Designing a minibinder against aminoglycoside N(6')-acetyltransferase type 1

The binder covers the N-terminal strand of bacterial aminoglycoside N(6')-acetyltransferase type 1, along with a nearby acidic loop and part of a helix. The first strand of the 84-residue binder pairs with that target strand, and its second helix lies alongside. Every structure here, and every gain, loss or tie, is computed rather than measured.

Target sequence: MVKLIRKATLEDVPQLVSLAIQMWKSHTVEDLTKIFCEHIRKGKNIIFLAISEEHIVGFAQCGLRFDYVEGTDSSPVGYLEGIFVLEEYKKRGYAKELLGECQNWAKDQGCLEFASDCELDNEDSLKFHLKMGFAEANRIICFTKSLTDLEE

Starting binder sequence: SDDVTIIEREDPKGRTYYYLIIDDKDEVYARVTEGGGILVAIGSPEHLLTKATEYPMGEANTREELLKQIVDAAIQYVDELKNQ

In silico complex, binder last:
């Protein structure tokens, strides 16, 4: 079995979106298509693909964060924005290799630290991060308030 | 019988090279030359410039065909090292 890891290209976006929508369920196909095309064209984030027999079976998205990142002391910090592997391809080393490429990229960008986050109820992501050597830095509650709906 | 992970990377000048892990233990680097060969080296990607072995490459009209030839060259390289 040959496992391939490589950078995403624009031709990959349709398959990439079909995977990403499974992880980011609040987004639309149109939103994710636009976001991935922008990242690939502009290089703002980097996207790595895991490929088995010419099919995309997983991906990871990472970038640089210059603003405060919980638990870090440097700037910019490499940041894992998302990682996903199809259920039937889990436990075959794809996620580890995807993360490794993200970390290599961040190191090449001059980062000294790599960080991520997950939802409080996402036990699989928590276990994955700990297994991959992340340390839990904090747990936070995020609040927002819309200004466009302020009417009397 | 061979389990191969192949990782496509770029060097600082934007040129493509490959990092291969064979059977979760043998690690090698490869690059396709402009002359249509495949260089393979051990230790680091910089060794592709200094102490690589070159293998012939046939025609490759798809990415899958190219990757198969790179994998085959890498496996051959590892086998040759073990038989020396």
């Amino acid at each position: 079995m040959v496992k391939l890891i490589r950078k995403a290209t624009l031709e990959d976006v349709p398959q990439l979106v079909s995977l990403a929508i499974q992880m980011w369920k609040s987004h639309t196909v149109e939103d994710l298509t636009k976001i991935f095309c922008e990242h690939i064209r502009k290089g703002k984030n980097i996207i790595f693909l895991a490929i088995s027999e010419e099919h995309i079976v997983g991906f990871a998205q990472c970038g640089l964060r210059f603003d405060y990142v919980e638990g870090t002391d440097s700037s910019p910090v490499g940041y894992l924005e998302g990682i996903f592997v199809l259920e039937e391809y889990k436990k075959r080393g794809y996620a580890k290799e995807l993360l490794g490429e993200c970390q290599n990229w961040a190191k090449d960008q001059g980062c000294l630290e790599f960080a991520s986050d997950c939802e409080l109820d996402n036990e699989d992501s928590l276990k994955f991060h700990l297994k991959m050597g992340f340390a839990e830095a904090n747990r936070i509650i995020c609040f927002t308030k819309s200004l466009t709906d302020l009417e009397e | 019988s061979d389990d191969v992970t192949i990782i496509e990377r770029e060097d600082p000048k934007g040129r493509t090279y490959y990092y291969l892990i064979i059977d979760d233990k043998d690690e090698v680097y490869a690059r396709v030359t402009e002359g249509g060969g495949i260089l393979v080296a051990i230790g680091s990607p910089e060794h592709l410039l200094t102490k690589a072995t070159e293998y012939p490459m046939g025609e490759a009209n798809t990415r899958e065909e190219l990757l198969k030839q790179i994998v085959d060259a890498a496996i051959q390289y590892v086998d040759e090292l073990k038989n020396q």

Each candidate is made from the working design, meaning the best so far, and compared with it.

1. Q: True or false: I6W strengthens predicted binding. A: False; predicted binding gets far weaker. Binder I6 sits in the pairing strand, making backbone hydrogen bonds with target K3 and I5 and resting against target L4. With tryptophan, the binder cannot be placed reliably, so there are no new contacts to read. The large ring may simply not fit. I6 stays.

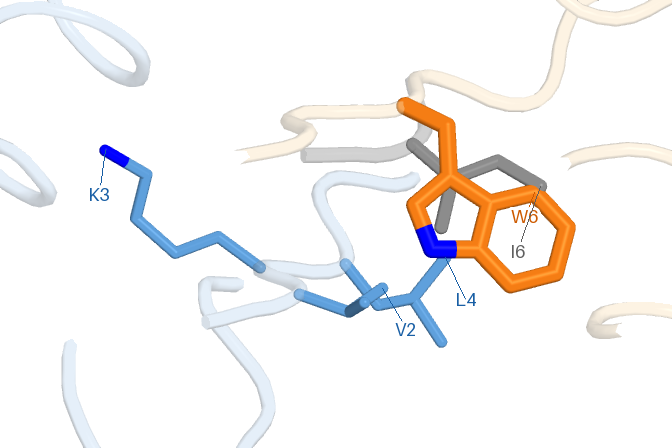
I6W, with the old side chain gray, the new one orange and target V2, K3 and L4 blue. Dashes in these pictures mark polar contacts in a single prediction; a bond that most other predictions lack is treated as absent in the text.

2. Q: Rate R9Q with L67Y as positive, negative or null for predicted affinity. A: Negative, most likely. Binder R9, in the strand, forms a salt bridge with E101 of the target helix, which neutral glutamine only grazes. In the binder's second helix, Y67 meets target L4 as leucine does. The lost charge pair is a plausible cause, though the changes are not separated. Neither is kept.

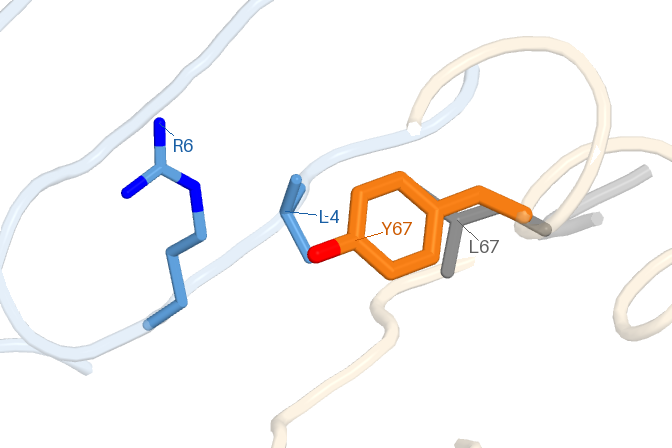
L67Y beside target L4 and R6.

3. Q: Compare the candidate carrying I6V and E64Y with the working design: which is predicted to bind more tightly? A: The candidate, by far. Binder V6 keeps the strand hydrogen bonds and the contact with target L4. In the binder helix, E64 holds a negative charge near target E54, whereas tyrosine lies against target E53 and E54 and hydrogen-bonds to E53. Binder L67 also gains contact with target V2. Relief of repulsion probably helps, but valine may contribute too. This becomes the working design.

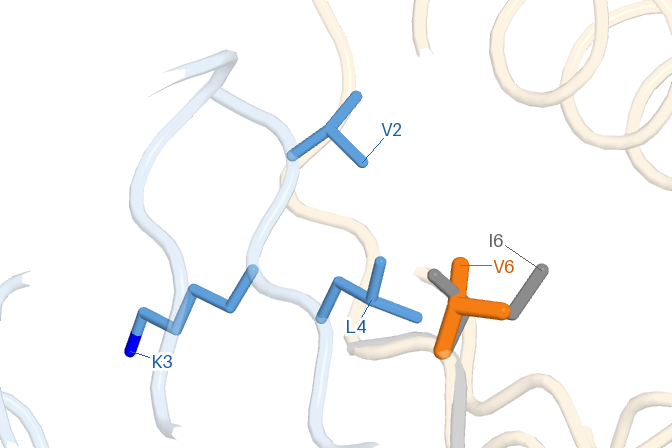
I6V beside target V2, K3 and L4.

4. Q: True or false: E8Q improves modelled binding. A: False; it is essentially unchanged. Either residue at this strand position bonds through its backbone to target I5 and touches target R6, suggesting that the charge is dispensable. A salt bridge appears between binder R63 and target D12 without evident benefit. E8 stays.

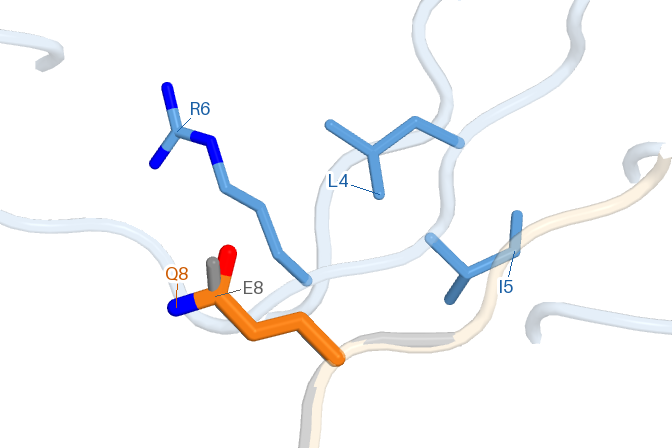
E8Q with target L4, I5 and R6.

5. Q: Is Y64R positive, negative or null for expected affinity? A: Strongly negative, most likely. Arginine replaces the hydrogen bond to target E53 with a salt bridge and still touches target E54, while binder L67 loses target V2. A flexible, oppositely charged side chain apparently cannot replace the fit of tyrosine against this acidic loop. Y64 stays.

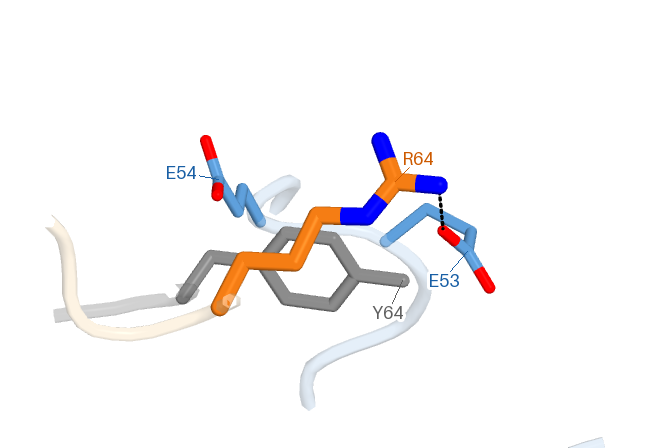
Y64R beside target E53 and E54.

6. Q: Which is predicted to bind more tightly, the E8M candidate or the working design? A: The working design, which is retained. Methionine preserves the backbone bond to target I5 and the contact with target R6, so the contacts do not explain the loss. A polar side chain may be a better neighbor for that arginine.

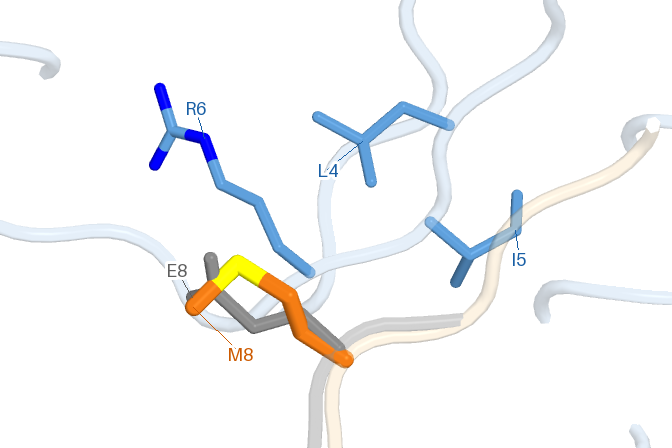
E8M with target L4, I5 and R6.

7. Q: True or false: R9M with Y64T strengthens computed binding. A: False; it gets much weaker. Binder M9 gives up the salt bridge to target E101 and finds no lasting partner. Binder T64 hydrogen-bonds to target E54 but lacks tyrosine's contacts with target E53. Binder D24 also comes near the like-charged target E97. Any of these could contribute, and both changes are dropped.

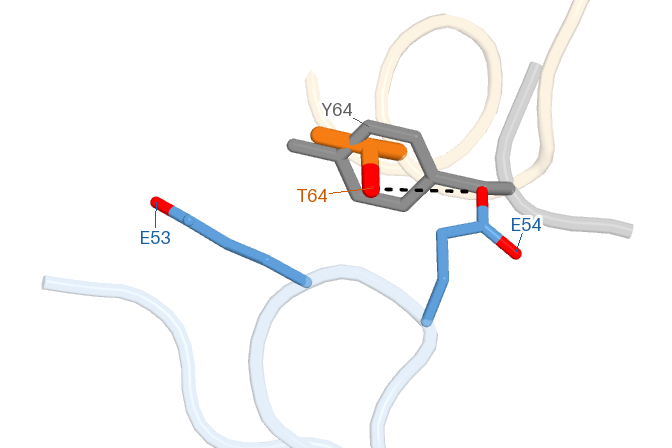
Y64T beside target E53 and E54.

8. Q: Rate D2P with D3N as positive, negative or null for predicted affinity. A: Null, most likely. In the binder's opening loop, proline keeps aspartate's backbone hydrogen bond with target M1. Binder position 3, at the start of the strand, only brushes that methionine with either residue. These side chains seem to contribute little here, and the working design stands.

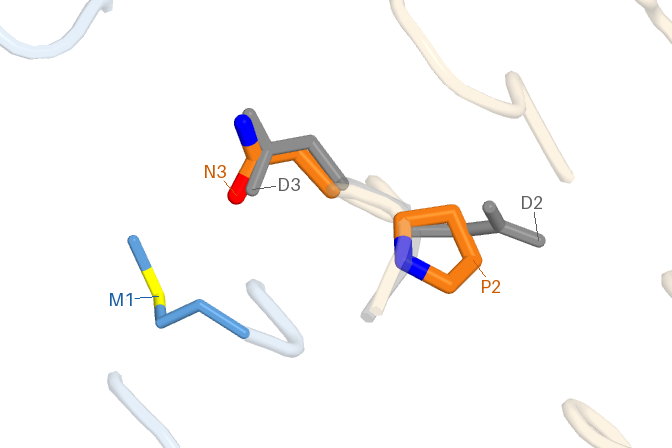
D2P and D3N near target M1.

9. Q: Compare R63Q plus L67D with the working design: which has tighter modelled binding? A: The working design, by a wide margin. Binder Q63 removes a positive charge near target R6 but makes no stable contact. Binder L67 rests on target V2 and L4, whereas aspartate scarcely reaches L4, and binder Y64 loses its hydrogen bond to target E53. Putting a charge against this hydrophobic patch probably outweighs any relief from repulsion. Neither helix change is kept.

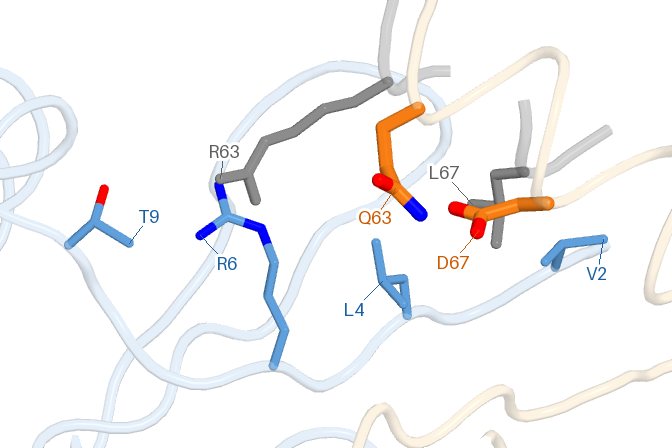
L67D and R63Q with target V2, L4, R6 and T9.

10. Q: True or false: Y64M tightens predicted binding. A: False; it weakens. Methionine still lies against target E53 and E54, but the hydrogen bond to E53 disappears, as does the contact between binder L67 and target V2. Packing alone seems to supply only part of what tyrosine offers. Y64 stays.

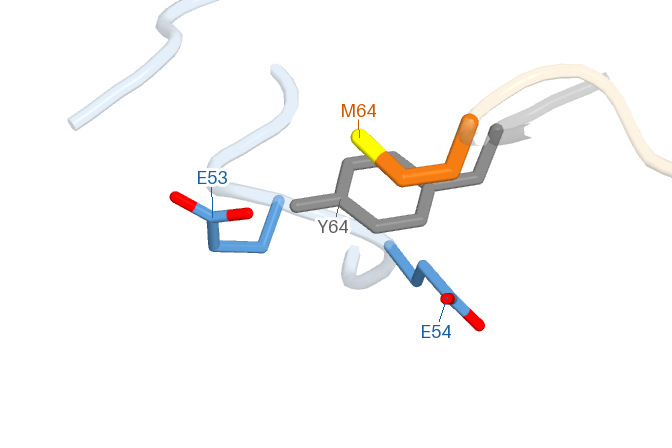
Y64M beside target E53 and E54.

11. Q: Is Y64H with L67F positive, negative or null for computed affinity? A: Strongly negative, most likely. Histidine keeps contact with target E54 but loses E53, and phenylalanine keeps target L4 but loses V2. The shorter histidine may not span the loop, and the rigid phenylalanine may fit the strand less well. Both are discarded.

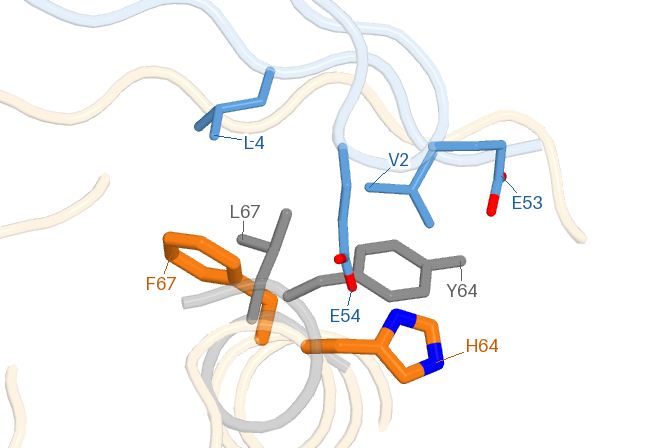
Y64H and L67F with target V2, L4, E53 and E54.

12. Q: Which is expected to bind more tightly, the candidate with T5Q and E8T or the working design? A: The working design, by far. In the binder strand, Q5 keeps threonine's contact with target E97 and adds a hydrogen bond, while T8 retains the contacts with target I5 and R6. Binder E10 gains a salt bridge to target K7, and binder R63 bonds with target T9 and D12. These added contacts leave the large loss unexplained. Neither change is kept.

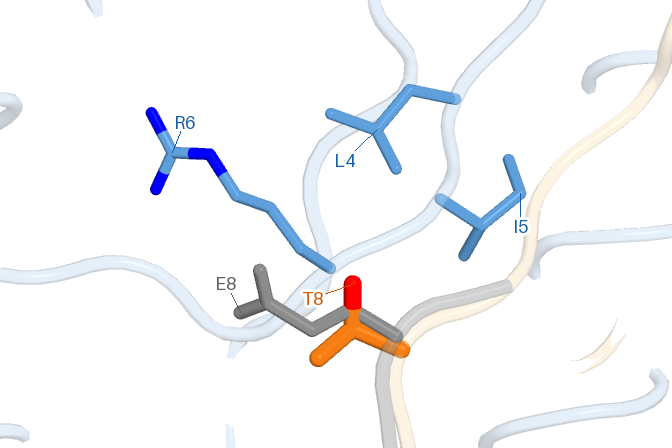
E8T with target L4, I5 and R6.

13. Q: True or false: V6M with Y64N strengthens modelled binding. A: False; it gets far weaker. Binder M6 keeps valine's strand pairing and contact with target L4. Binder N64 makes a backbone hydrogen bond with target E54 but loses E53, and binder L67 leaves both target V2 and L4. The longer methionine may crowd out that leucine, or losing tyrosine may shift the helix. The working design stands.

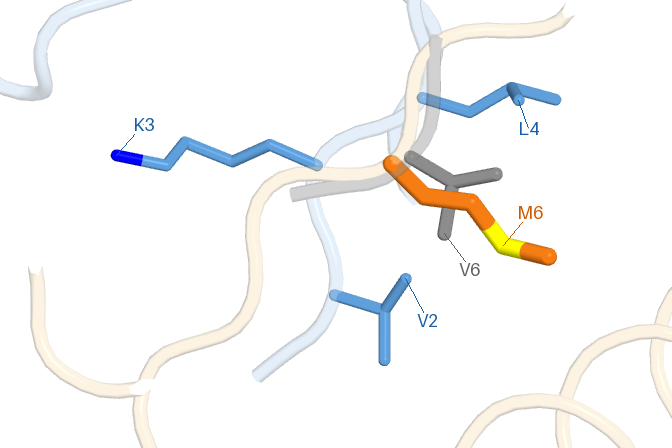
V6M beside target V2, K3 and L4.

14. Q: Rate D2P with L67I as positive, negative or null for predicted affinity. A: Positive, most likely. Binder P2 keeps the backbone bond with target M1, and binder I67 touches target L4 but no longer V2, so the contacts do not account for the gain. The tie in candidate 8 hints that isoleucine matters more than proline, though neither is tested alone. Both enter the working design.

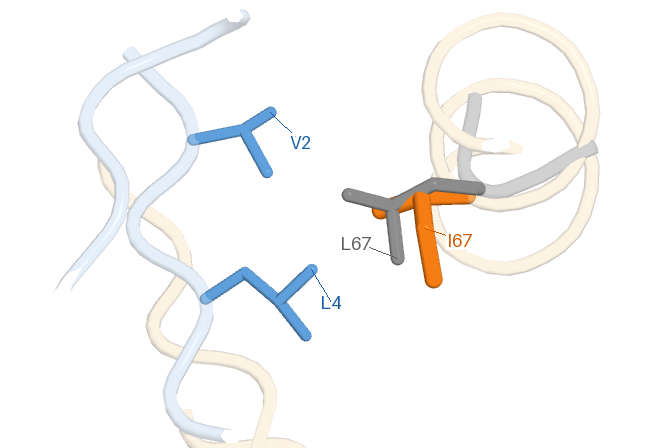
L67I beside target V2 and L4.

15. Q: Compare the R63E candidate with the working design: which is predicted to bind more tightly? A: The candidate. Binder R63 touches target R6, holding positive charges close together. Glutamate forms a salt bridge with that arginine and rests against both it and target L4. Turning repulsion into attraction probably explains the gain, and R63E is carried forward.

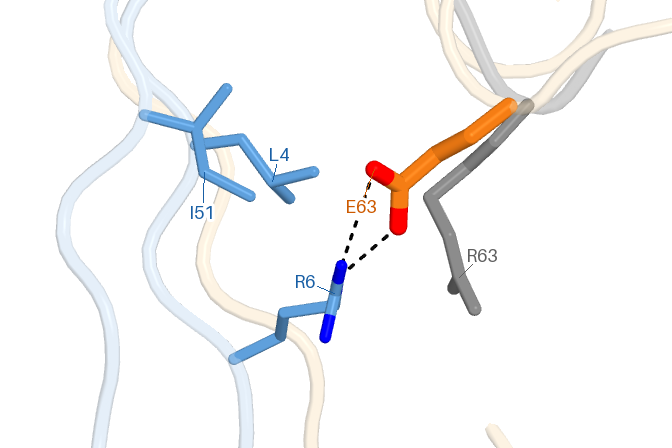
R63E with target L4, R6 and I51.

16. Q: True or false: V4E improves computed binding. A: False; it gets much weaker. Binder V4 makes backbone hydrogen bonds with target M1 and K3, and glutamate keeps only the pairing with K3. Binder Y64 also loses its hydrogen bond to target E53. New contacts from binder T5, T62 and I67 to target K3, E54 and V2, respectively, do not compensate. Valine favors strand geometry and may hold this end of the pairing in place. V4 stays.

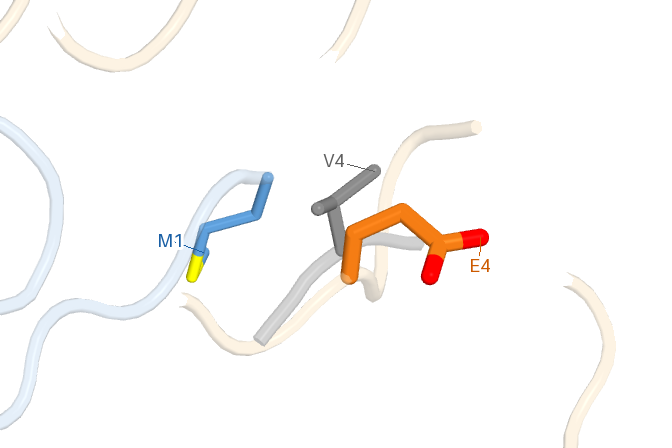
V4E near target M1.

The best design overall is candidate 15, which carries D2P, I6V, R63E, E64Y and L67I. Its interface is modelled with confidence, and it is predicted to bind far better than the start.

Final binder sequence: SPDVTVIEREDPKGRTYYYLIIDDKDEVYARVTEGGGILVAIGSPEHLLTKATEYPMGEANTEYELIKQIVDAAIQYVDELKNQ

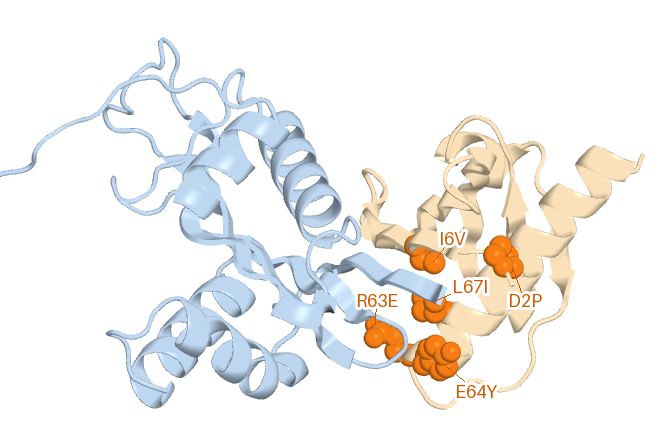
The final complex, with the target pale blue, the binder pale orange and side chains that differ from the start as orange spheres.

The predictions favor a binder whose positions 2, 4, 6 and 8 pair through the backbone with target M1, K3 and I5. On the binder, valine suits positions 4 and 6, proline is accepted at 2, and glutamate or glutamine serves at 8. Binder T5 and I7 rest against target E97 and E101, and binder R9 adds a salt bridge to E101 that appears worth keeping.

In the binder's second helix, the predictions favor glutamate at 63 opposite target R6, tyrosine at 64 across target E53 and E54, and a branched hydrophobic residue at 67 against target L4, with binder V71 covering target V2. They disfavor glutamate at binder position 4, bulk at 6, methionine at 8 and every tested replacement of Y64. Charged or aromatic residues at 67 also look unfavorable, though that evidence comes only from paired changes. Extra salt bridges or hydrogen bonds do not by themselves ensure better predicted binding.